The starting design was a nanobody that sat with all three CDR loops against its target, 2-polyprenyl-6-hydroxyphenol methylase from Pseudomonadota. All structures and binding outcomes described here were computed, and none was measured in an assay.

Target sequence: MSESWDDYAPGWDSNEAVIAYADKAHQALIQVMDPAGFRVLDFGCGTGLLSERLSPSAASIVALDPAPKMIAVLENKGLSNVATITAGLDPKLAAEHPLLTPGFDLIVASSALAFVPDYVETVSLLKQLLKPGGRLIQWDWLKKQDDEGAGFSPHQIRSAMTAAGLVDCTVSTAFSVQAGGDKMDVLMGVARNN

Starting nanobody: QVQLVETGGGLVQAGGSLRLSCAASGNSISRYTLGWYRQAPGKQRELVAAIGILGVAKYADSVQGRFTISRDNAKNAVYLQMNSLTPEDTAVYFCNASVRSRRRGGKLVNYWGQGTQVTVSS

The predicted pose of the binder on its target:
Amino acid sequence: MSESWDDYAPGWDSNEAVIAYADKAHQALIQVMDPAGFRVLDFGCGTGLLSERLSPSAASIVALDPAPKMIAVLENKGLSNVATITAGLDPKLAAEHPLLTPGFDLIVASSALAFVPDYVETVSLLKQLLKPGGRLIQWDWLKKQDDEGAGFSPHQIRSAMTAAGLVDCTVSTAFSVQAGGDKMDVLMGVARNN
Amino acid sequence: QVQLVETGGGLVQAGGSLRLSCAASGNSISRYTLGWYRQAPGKQRELVAAIGILGVAKYADSVQGRFTISRDNAKNAVYLQMNSLTPEDTAVYFCNASVRSRRRGGKLVNYWGQGTQVTVSS
């Protein structure tokens, strides 16, 4: 059961912390790779803030999110190389959807994987969608071991990516965001499909 | 474990204002979604407002433009400013914190306060 994000769609793109998160995630991506010419999956795309930043350089983007009001905001941005899927990812969709089956050079999951019911299974499905040599990037809140709040420890991200069969996995604290009067750290996990 | 305690309820005249406070303890609320729910006599508990980790808020249609939810992570607190109150706002108001817990296999976990009564007289 996914959280309903639809009622958050108004005001999402104008929130300072949301904008800062998207800007910093995009800058962190650029530091480790050039997305020029890539076929990209934006997993859990929301209103498409990361798709919007990648669209000028990527060859094409498939943006996937189960929240129809979020997808509607993205579609209204008029990004000519972005195609949308309003669905949650499952094994049938991954195996059969014509926008997904060609595979991707890059999959980005920005603040998305913390909200799926089965994290390990979802990472496995994302690995299935990578072309040989393609990379998965995940950004989520840093969680300390004894903390229940949203996010992951570095070990949780590394373990899931490795269990899916991805290689060259790195996990780092990529940036911080000011939110709710607090500085909150964001992990970036990067791994490659053979 | 998060424990939540609401304060600020009471009796107020129609057209008036109240500010509810919810103090959290046992864990930091900074990486939880926070919310206010209400339950009027004979009715089901309903969402009034919620605020995400990054501070984006959502509101029930009946309170949009009149109520404002806010969070202060440094004080470990969440607030509800209620303006232009009407008798239809009379209810017990509950503070909520929620998260999808990786420690519990990704299950959605909810913590609730005991509630505070708001009564709006005509």
């Amino acid at each position: 059961m996914s959280e309903s994000w639809d009622d958050y769609a108004p005001g999402w793109d104008s929130n300072e912390a949301v904008i800062a998160y998207a800007d910093k995630a995009h800058q962190a991506l650029i530091q480790v790779m050039d997305p020029a010419g890539f076929r990209v999956l934006d997993f859990g795309c929301g209103t498409g803030l990361l798709s919007e930043r990648l669209s000028p350089s990527a060859a094409s983007i498939v943006a996937l999110d189960p929240a129809p009001k979020m997808i509607a905001v993205l579609e209204n941005k008029g990004l000519s190389n972005v195609a949308t899927i309003t669905a949650g990812l499952d094994p049938k969709l991954a195996a059969e959807h014509p926008l997904l089956t060609p595979g991707f050079d890059l999959i980005v999951a920005s603040s998305a994987l913390a909200f799926v019911p089965d994290y390990v299974e979802t990472v496995s499905l994302l690995k299935q969608l990578l072309k040989p040599g393609g990379r998965l990037i995940q950004w989520d809140w840093l969680k300390k071991q004894d903390d229940e709040g949203a996010g992951f420890s570095p070990h949780q991200i590394r373990s899931a990516m490795t269990a899916a069969g991805l290689v060259d996995c790195t996990v780092s604290t990529a940036f911080s965001v000011q939110a709710g009067g607090d500085k909150m750290d964001v992990l970036m996990g990067v791994a490659r499909n053979n | 474990q998060v424990q939540l305690v609401e304060t600020g309820g009471g009796l107020v005249q129609a057209g008036g204002s109240l500010r509810l406070s919810c103090a959290a303890s046992g864990n930091s609320i900074s990486r939880y979604t926070l919310g206010w729910y209400r339950q009027a006599p004979g009715k089901q508990r309903e969402l009034v407002a919620a605020i995400g980790i990054l501070g984006v808020a959502k509101y029930a249609d009946s309170v949009q433009g009149r109520f404002t939810i806010s969070r202060d992570n440094a004080k470990n607190a969440v607030y509800l400013q209620m303006n232009s109150l009407t008798p239809e706002d009379t209810a017990v108001y509950f503070c909520n914190a929620s998260v999808r817990s990786r420690r519990r296999g990704g299950k959605l976990v909810n913590y609730w306060g005991q509630g505070t009564q708001v009564t709006v007289s005509s």

In CDR1, Arg31 lay against the target's Trp141 and Met184, formed a salt bridge with Asp147 and hydrogen-bonded to the backbone of Ala150. Nearby, the binder's Tyr32, Arg104 and Tyr111 converged on target Glu148. CDR2 presented Ile53, Leu54 and Val56 to a largely hydrophobic target surface that included Tyr8, Trp12, Val18 and Trp141. CDR3 followed the target loop from Ala114 to Pro117, while framework Asn73 bonded to the target backbone at Ala179 and Gly180.

## Mutant 1: S30R/R31L/S98A

With S30R/R31L in CDR1 and S98A in CDR3, predicted binding was essentially unchanged, and the starting design remained the parent. Leu31 kept the packing against target Trp141 and the main-chain bond to Ala150, while the new Arg30 took over the salt bridge to target Asp147. The neighboring arginine may thus have compensated for the lost charge. Binder position 98 made no lasting contact in either form.

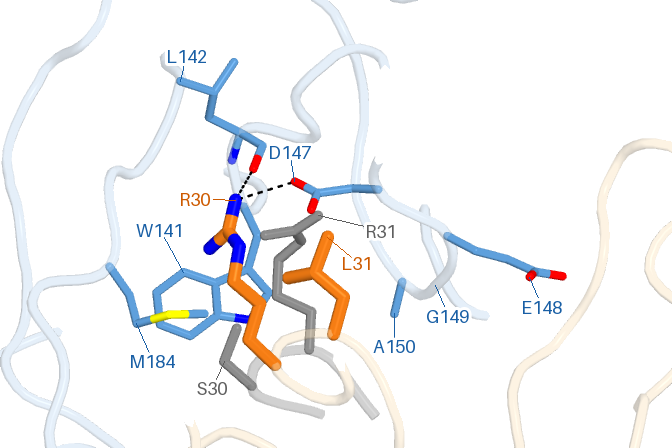
R31L and S30R are shown near target Trp141, Leu142 and Asp147, with old side chains in gray, new ones in orange and target residues in blue. Each close-up shows one of several predicted models, with close polar atoms joined by dashes; some don't hold up in repeat predictions, and the text doesn't count them.

## Mutant 2: S101W

The CDR3 change S101W was predicted to diminish binding greatly. Serine had only grazed target Glu148, and tryptophan found no steady partner, while the binder's Arg100 lost its bond to the backbone of target Phe115. In this setting the large ring seems to have disturbed the loop without gaining any packing of its own.

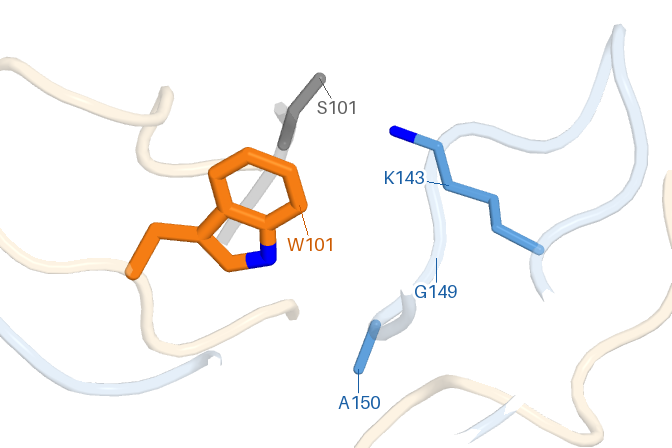
S101W appears near target Lys143, Gly149 and Ala150, with the parent overlaid on the mutant's pose.

## Mutant 3: L54P

Predicted binding was reduced by L54P in CDR2. Leucine had touched the target's Ala17, Val18 and Trp141 and made a backbone hydrogen bond to Asn15, whereas proline met only Trp12 and Val18. Its shorter reach and constrained backbone, which lacks an amide hydrogen, probably suited the site less well.

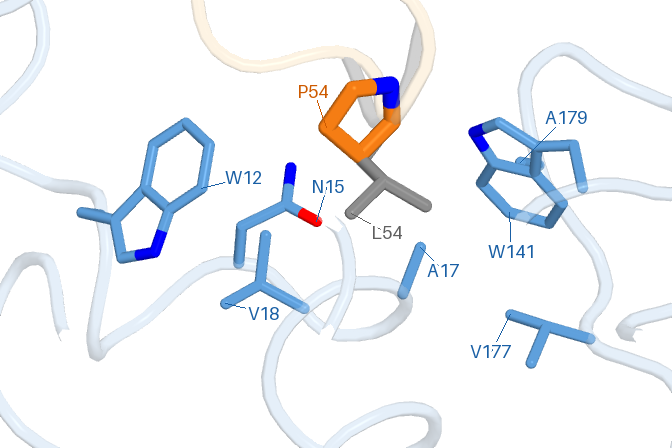
L54P is shown among target Trp12, Asn15, Ala17, Val18 and Trp141.

## Mutant 4: I51L

I51L, at the base of CDR2, was expected to hurt binding. Both isomers scarcely reached target Tyr8, so direct contacts did not explain the result. The binder's Arg31 lost its salt bridge to target Asp147, which may reflect an indirect effect on how the loops sat.

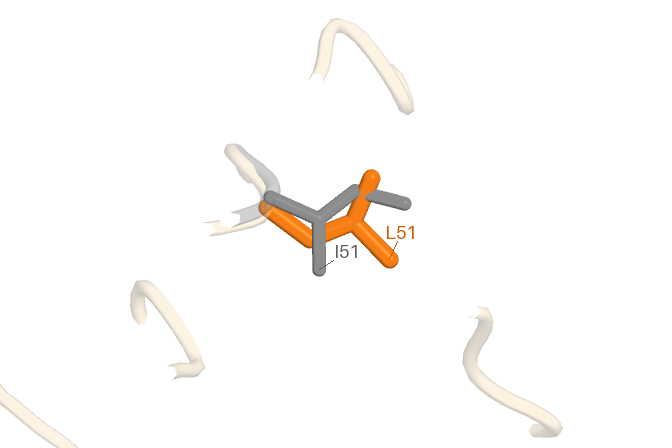
I51L is shown with no target residue close enough to be drawn.

## Mutant 5: G55R

G55R in CDR2 reduced predicted binding. Glycine had just brushed target Asn15, while arginine bonded to the target backbone at Ala179 and Gly180. The binder's Asn73, however, lost its bonds to those same residues and turned to target Asp182. The new contacts apparently came at the price of existing ones.

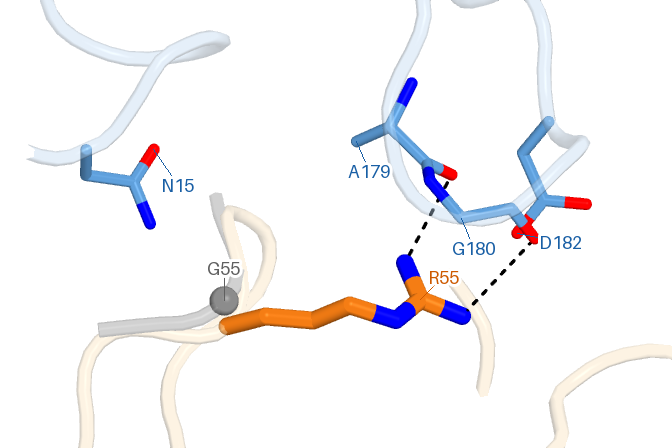
G55R is shown beside target Asn15, Ala179, Gly180 and Asp182.

## Mutant 6: V56L

V56L, also in CDR2, was predicted to diminish binding sharply. Valine had fitted among the target's Tyr8, Trp12 and Asn15, but leucine retained only Trp12. As both side chains are hydrophobic, the difference probably lay in valine's compact, beta-branched shape.

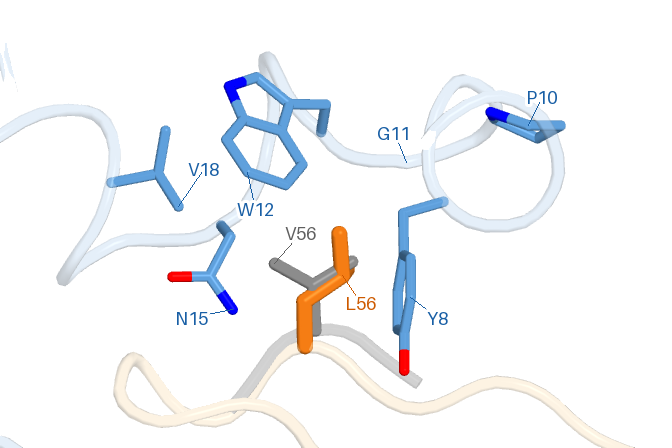
V56L is shown with target Tyr8, Trp12 and Asn15.

## Mutant 7: S30G/I51P/R103K

S30G/I51P/R103K, one change in each CDR, greatly reduced predicted binding. In the parent, Ser30 and Ile51 had hardly touched the target, and Arg103 had rested on target Asp146. The mutant could not be placed reliably. Proline may have distorted the base of CDR2, but its effect could not be separated from the others.

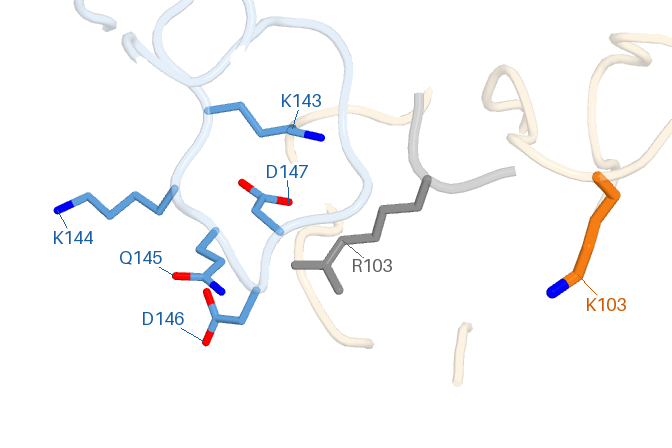
R103K is overlaid on the parent's pose near target Gln145, Asp146 and Asp147.

## Mutant 8: R31K/I53K/G106K

The three lysines of R31K/I53K/G106K were expected to hurt binding severely, and no dependable pose emerged. Lysine may have reproduced the bonds of Arg31 poorly, or brought an unwelcome charge where Ile53 had met target Trp141 and Met184. The binder's Gly106 had only skimmed target Pro117. No single change could be blamed.

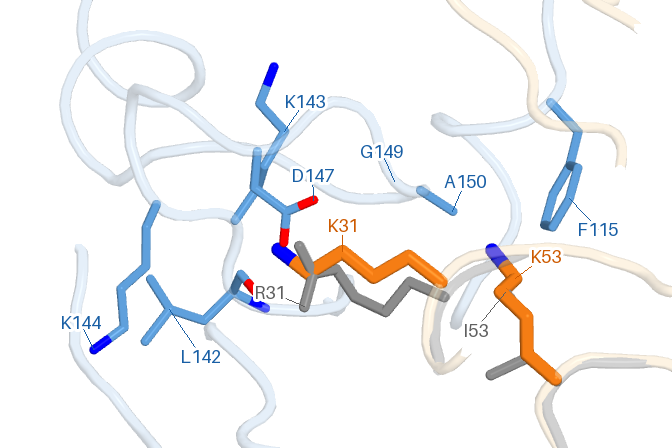
R31K and I53K are overlaid on the parent's pose, with target Leu142, Asp147 and Ala150 drawn.

## Mutant 9: S98N/S101W/R103D

Predicted binding was improved by S98N/S101W/R103D in CDR3, and this mutant became the parent. The pose shifted, and Trp101 now lay against the target's Phe115, Val116 and Pro117, a nonpolar patch suited to an indole ring. Asp103 met target Pro66 and Pro117, whereas arginine had touched Asp146. The binder's Asn98 had no steady contact. Since S101W alone had been strongly unfavorable, one or both companion changes probably allowed the tryptophan to reach this patch.

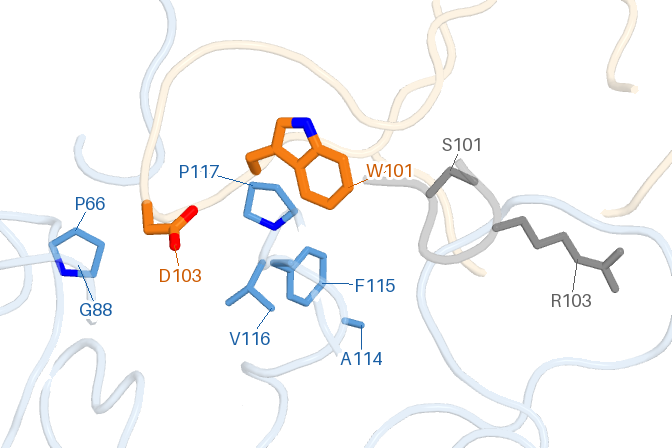
R103D and S101W appear near target Pro66, Phe115, Val116 and Pro117, with the earlier binder overlaid on the mutant's pose.

## Mutant 10: R31Q/V99F/Y111L

R31Q/V99F/Y111L was predicted to diminish binding greatly relative to the new parent, and its placement was uncertain. It removed the charge that had paired with target Asp147 and the hydroxyl available to Glu148. It also enlarged Val99, which had fitted against target Phe115, Gly149 and Ala150. Any of these could have contributed.

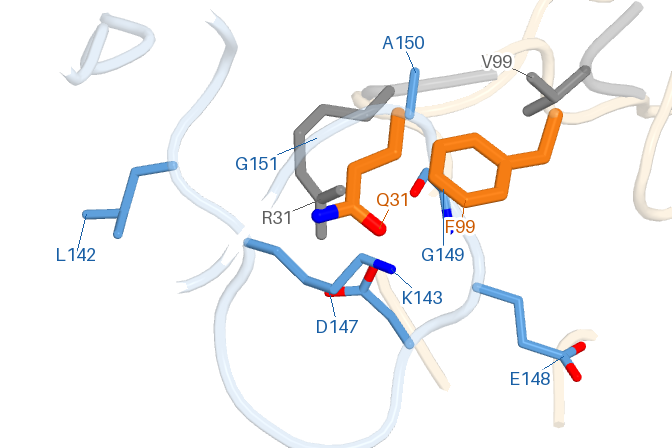
R31Q and V99F are overlaid on the parent's pose beside target Asp147, Glu148, Gly149 and Ala150.

## Mutant 11: W101I

W101I left predicted binding about the same, so the parent kept Trp101. Of the tryptophan's target partners, isoleucine retained only Pro117, while the binder's Arg102 gained contact with target Pro66. A smaller hydrophobic residue thus seemed sufficient in this version of CDR3. The salt bridge from binder Arg31 to target Asp147 also disappeared, suggesting that this bond alone was not decisive.

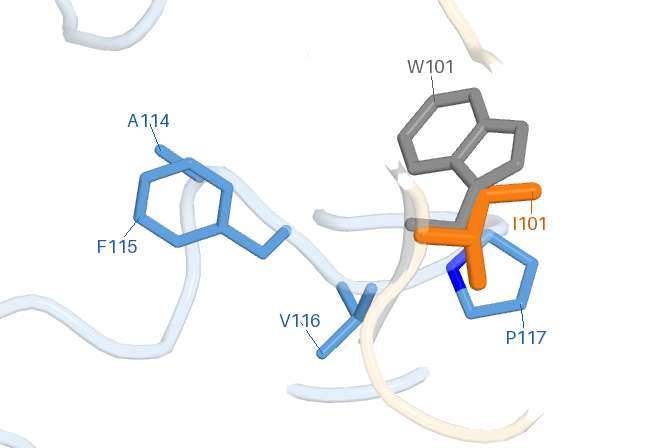
W101I is shown against target Ala114, Phe115, Val116 and Pro117.

## Mutant 12: R31H/D103V/Y111F

Predicted binding was greatly reduced by R31H/D103V/Y111F. With no trustworthy pose, the causes could only be inferred from the parent. Histidine is shorter than arginine and mostly neutral, a doubtful partner for target Asp147. Valine removed a charge beside target Pro66 and Pro117, and phenylalanine had no hydroxyl to offer target Glu148.

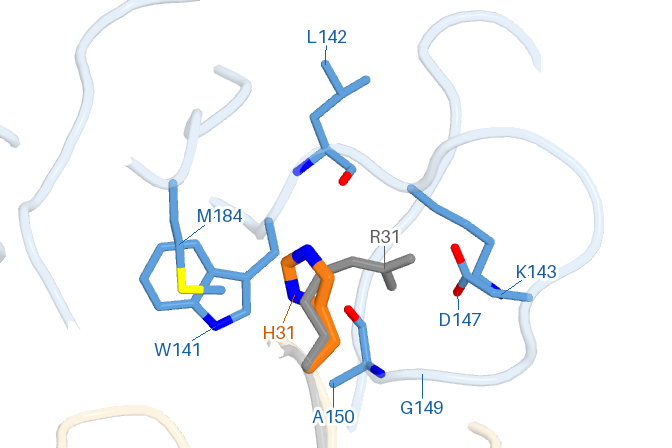
R31H is overlaid on the parent's pose near target Trp141, Asp147 and Ala150.

## Mutant 13: Y32L

Y32L in CDR1 was predicted to boost binding and was carried forward. Tyrosine had bonded to the backbone of target Glu148 and Gly149, whereas leucine simply leaned on Glu148. The binder's Val2 and Asn27 gained contact with that glutamate as well. The smaller side chain may have let its neighbors settle closer, outweighing the lost hydrogen bonds.

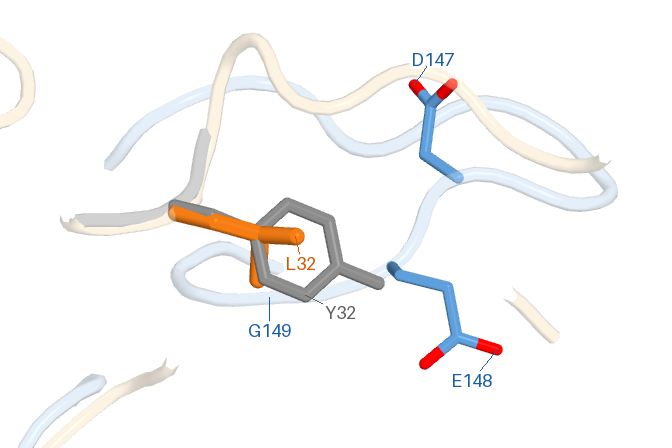
Y32L is shown beside target Asp147, Glu148 and Gly149.

## Mutant 14: G55I

G55I was expected to hurt binding. Isoleucine reached target Ala179, but the binder's framework Arg71 lost contact with target Gly180. As with arginine at this position, a side chain seemed to compete with the framework for the same loop. The CDR2 turn may also have favored glycine's backbone freedom.

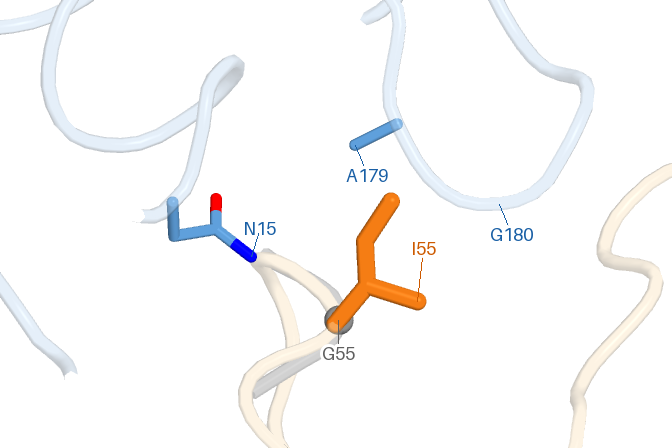
G55I is shown near target Asn15, Ala179 and Gly180.

## Mutant 15: R31M/V99L/D103P

R31M/V99L/D103P sharply reduced predicted binding and gave no reliable pose. Methionine could not pair with target Asp147, leucine might have crowded target Phe115 and Gly149, and proline could have bent CDR3 where aspartate had touched target Val116. Their separate contributions remained unresolved.

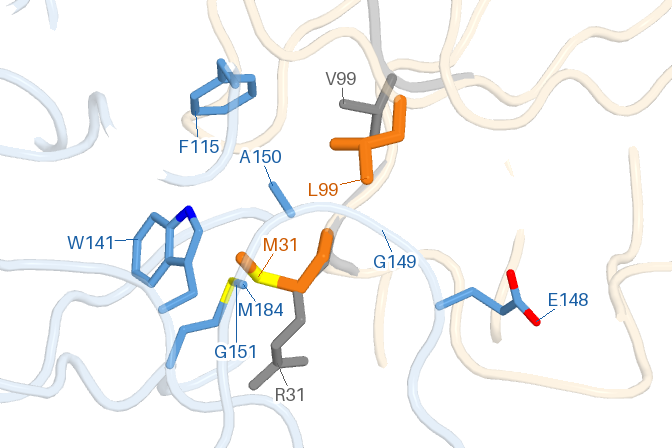
R31M and V99L are overlaid on the parent's pose among target Phe115, Trp141, Gly149 and Ala150.

## Mutant 16: G52A

G52A in CDR2 was expected to help binding, and the change was kept. Glycine had hardly reached target Tyr8, while alanine packed against it. The binder's Leu54 also gained target Tyr21, and its Lys58 exchanged a salt bridge to target Asp7 for a bond to the backbone of Ser4. The added methyl group probably filled a small gap.

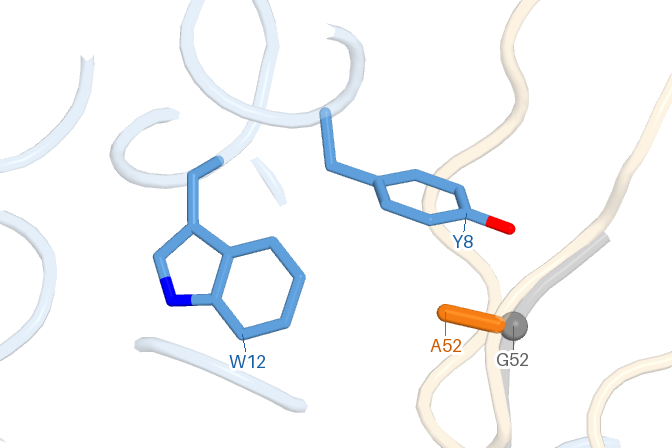
G52A is shown next to target Tyr8 and Trp12.

## The resulting design

The best design was mutant 16, which carried Y32L/G52A/S98N/S101W/R103D. Its predicted binding was greatly improved over the start, and its interface was modelled with confidence.

Final nanobody: QVQLVETGGGLVQAGGSLRLSCAASGNSISRLTLGWYRQAPGKQRELVAAIAILGVAKYADSVQGRFTISRDNAKNAVYLQMNSLTPEDTAVYFCNANVRWRDRGGKLVNYWGQGTQVTVSS

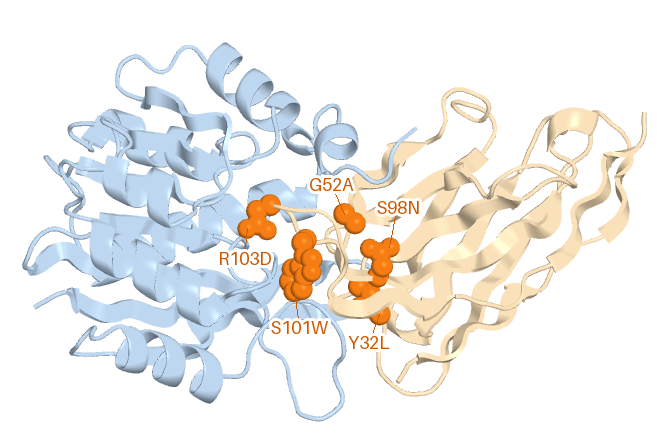
The whole final complex is shown with the target in pale blue, the binder in pale orange and the side chains that differ from the start as orange spheres.

## What the target favored

Against the target's Trp141 and the loop running to Ala150, the predictions favored Arg31 and Leu32 in CDR1, with the binder's Tyr111 bonding to target Glu148. Replacing Arg31 was tolerated only in the mutant that gained an adjacent arginine, although it was never changed alone.

On the surface formed by target Tyr8, Trp12, Val18 and Trp141, they favored closely fitted nonpolar residues in CDR2: Ala52, Ile53, Leu54 and Val56, supported by Ile51 and Gly55. Along target Phe115 to Pro117, they favored a CDR3 with Val99 and tryptophan or isoleucine at 101, in the company of Asn98 and Asp103. In the final model, the binder's Arg102, Arg104 and Lys107 also paired with target Asp65, Asp118 and Glu3, respectively.

The predictions argued against proline at binder position 54, leucine at 51 or 56, bulky side chains at 55, and Trp101 in an otherwise unchanged CDR3.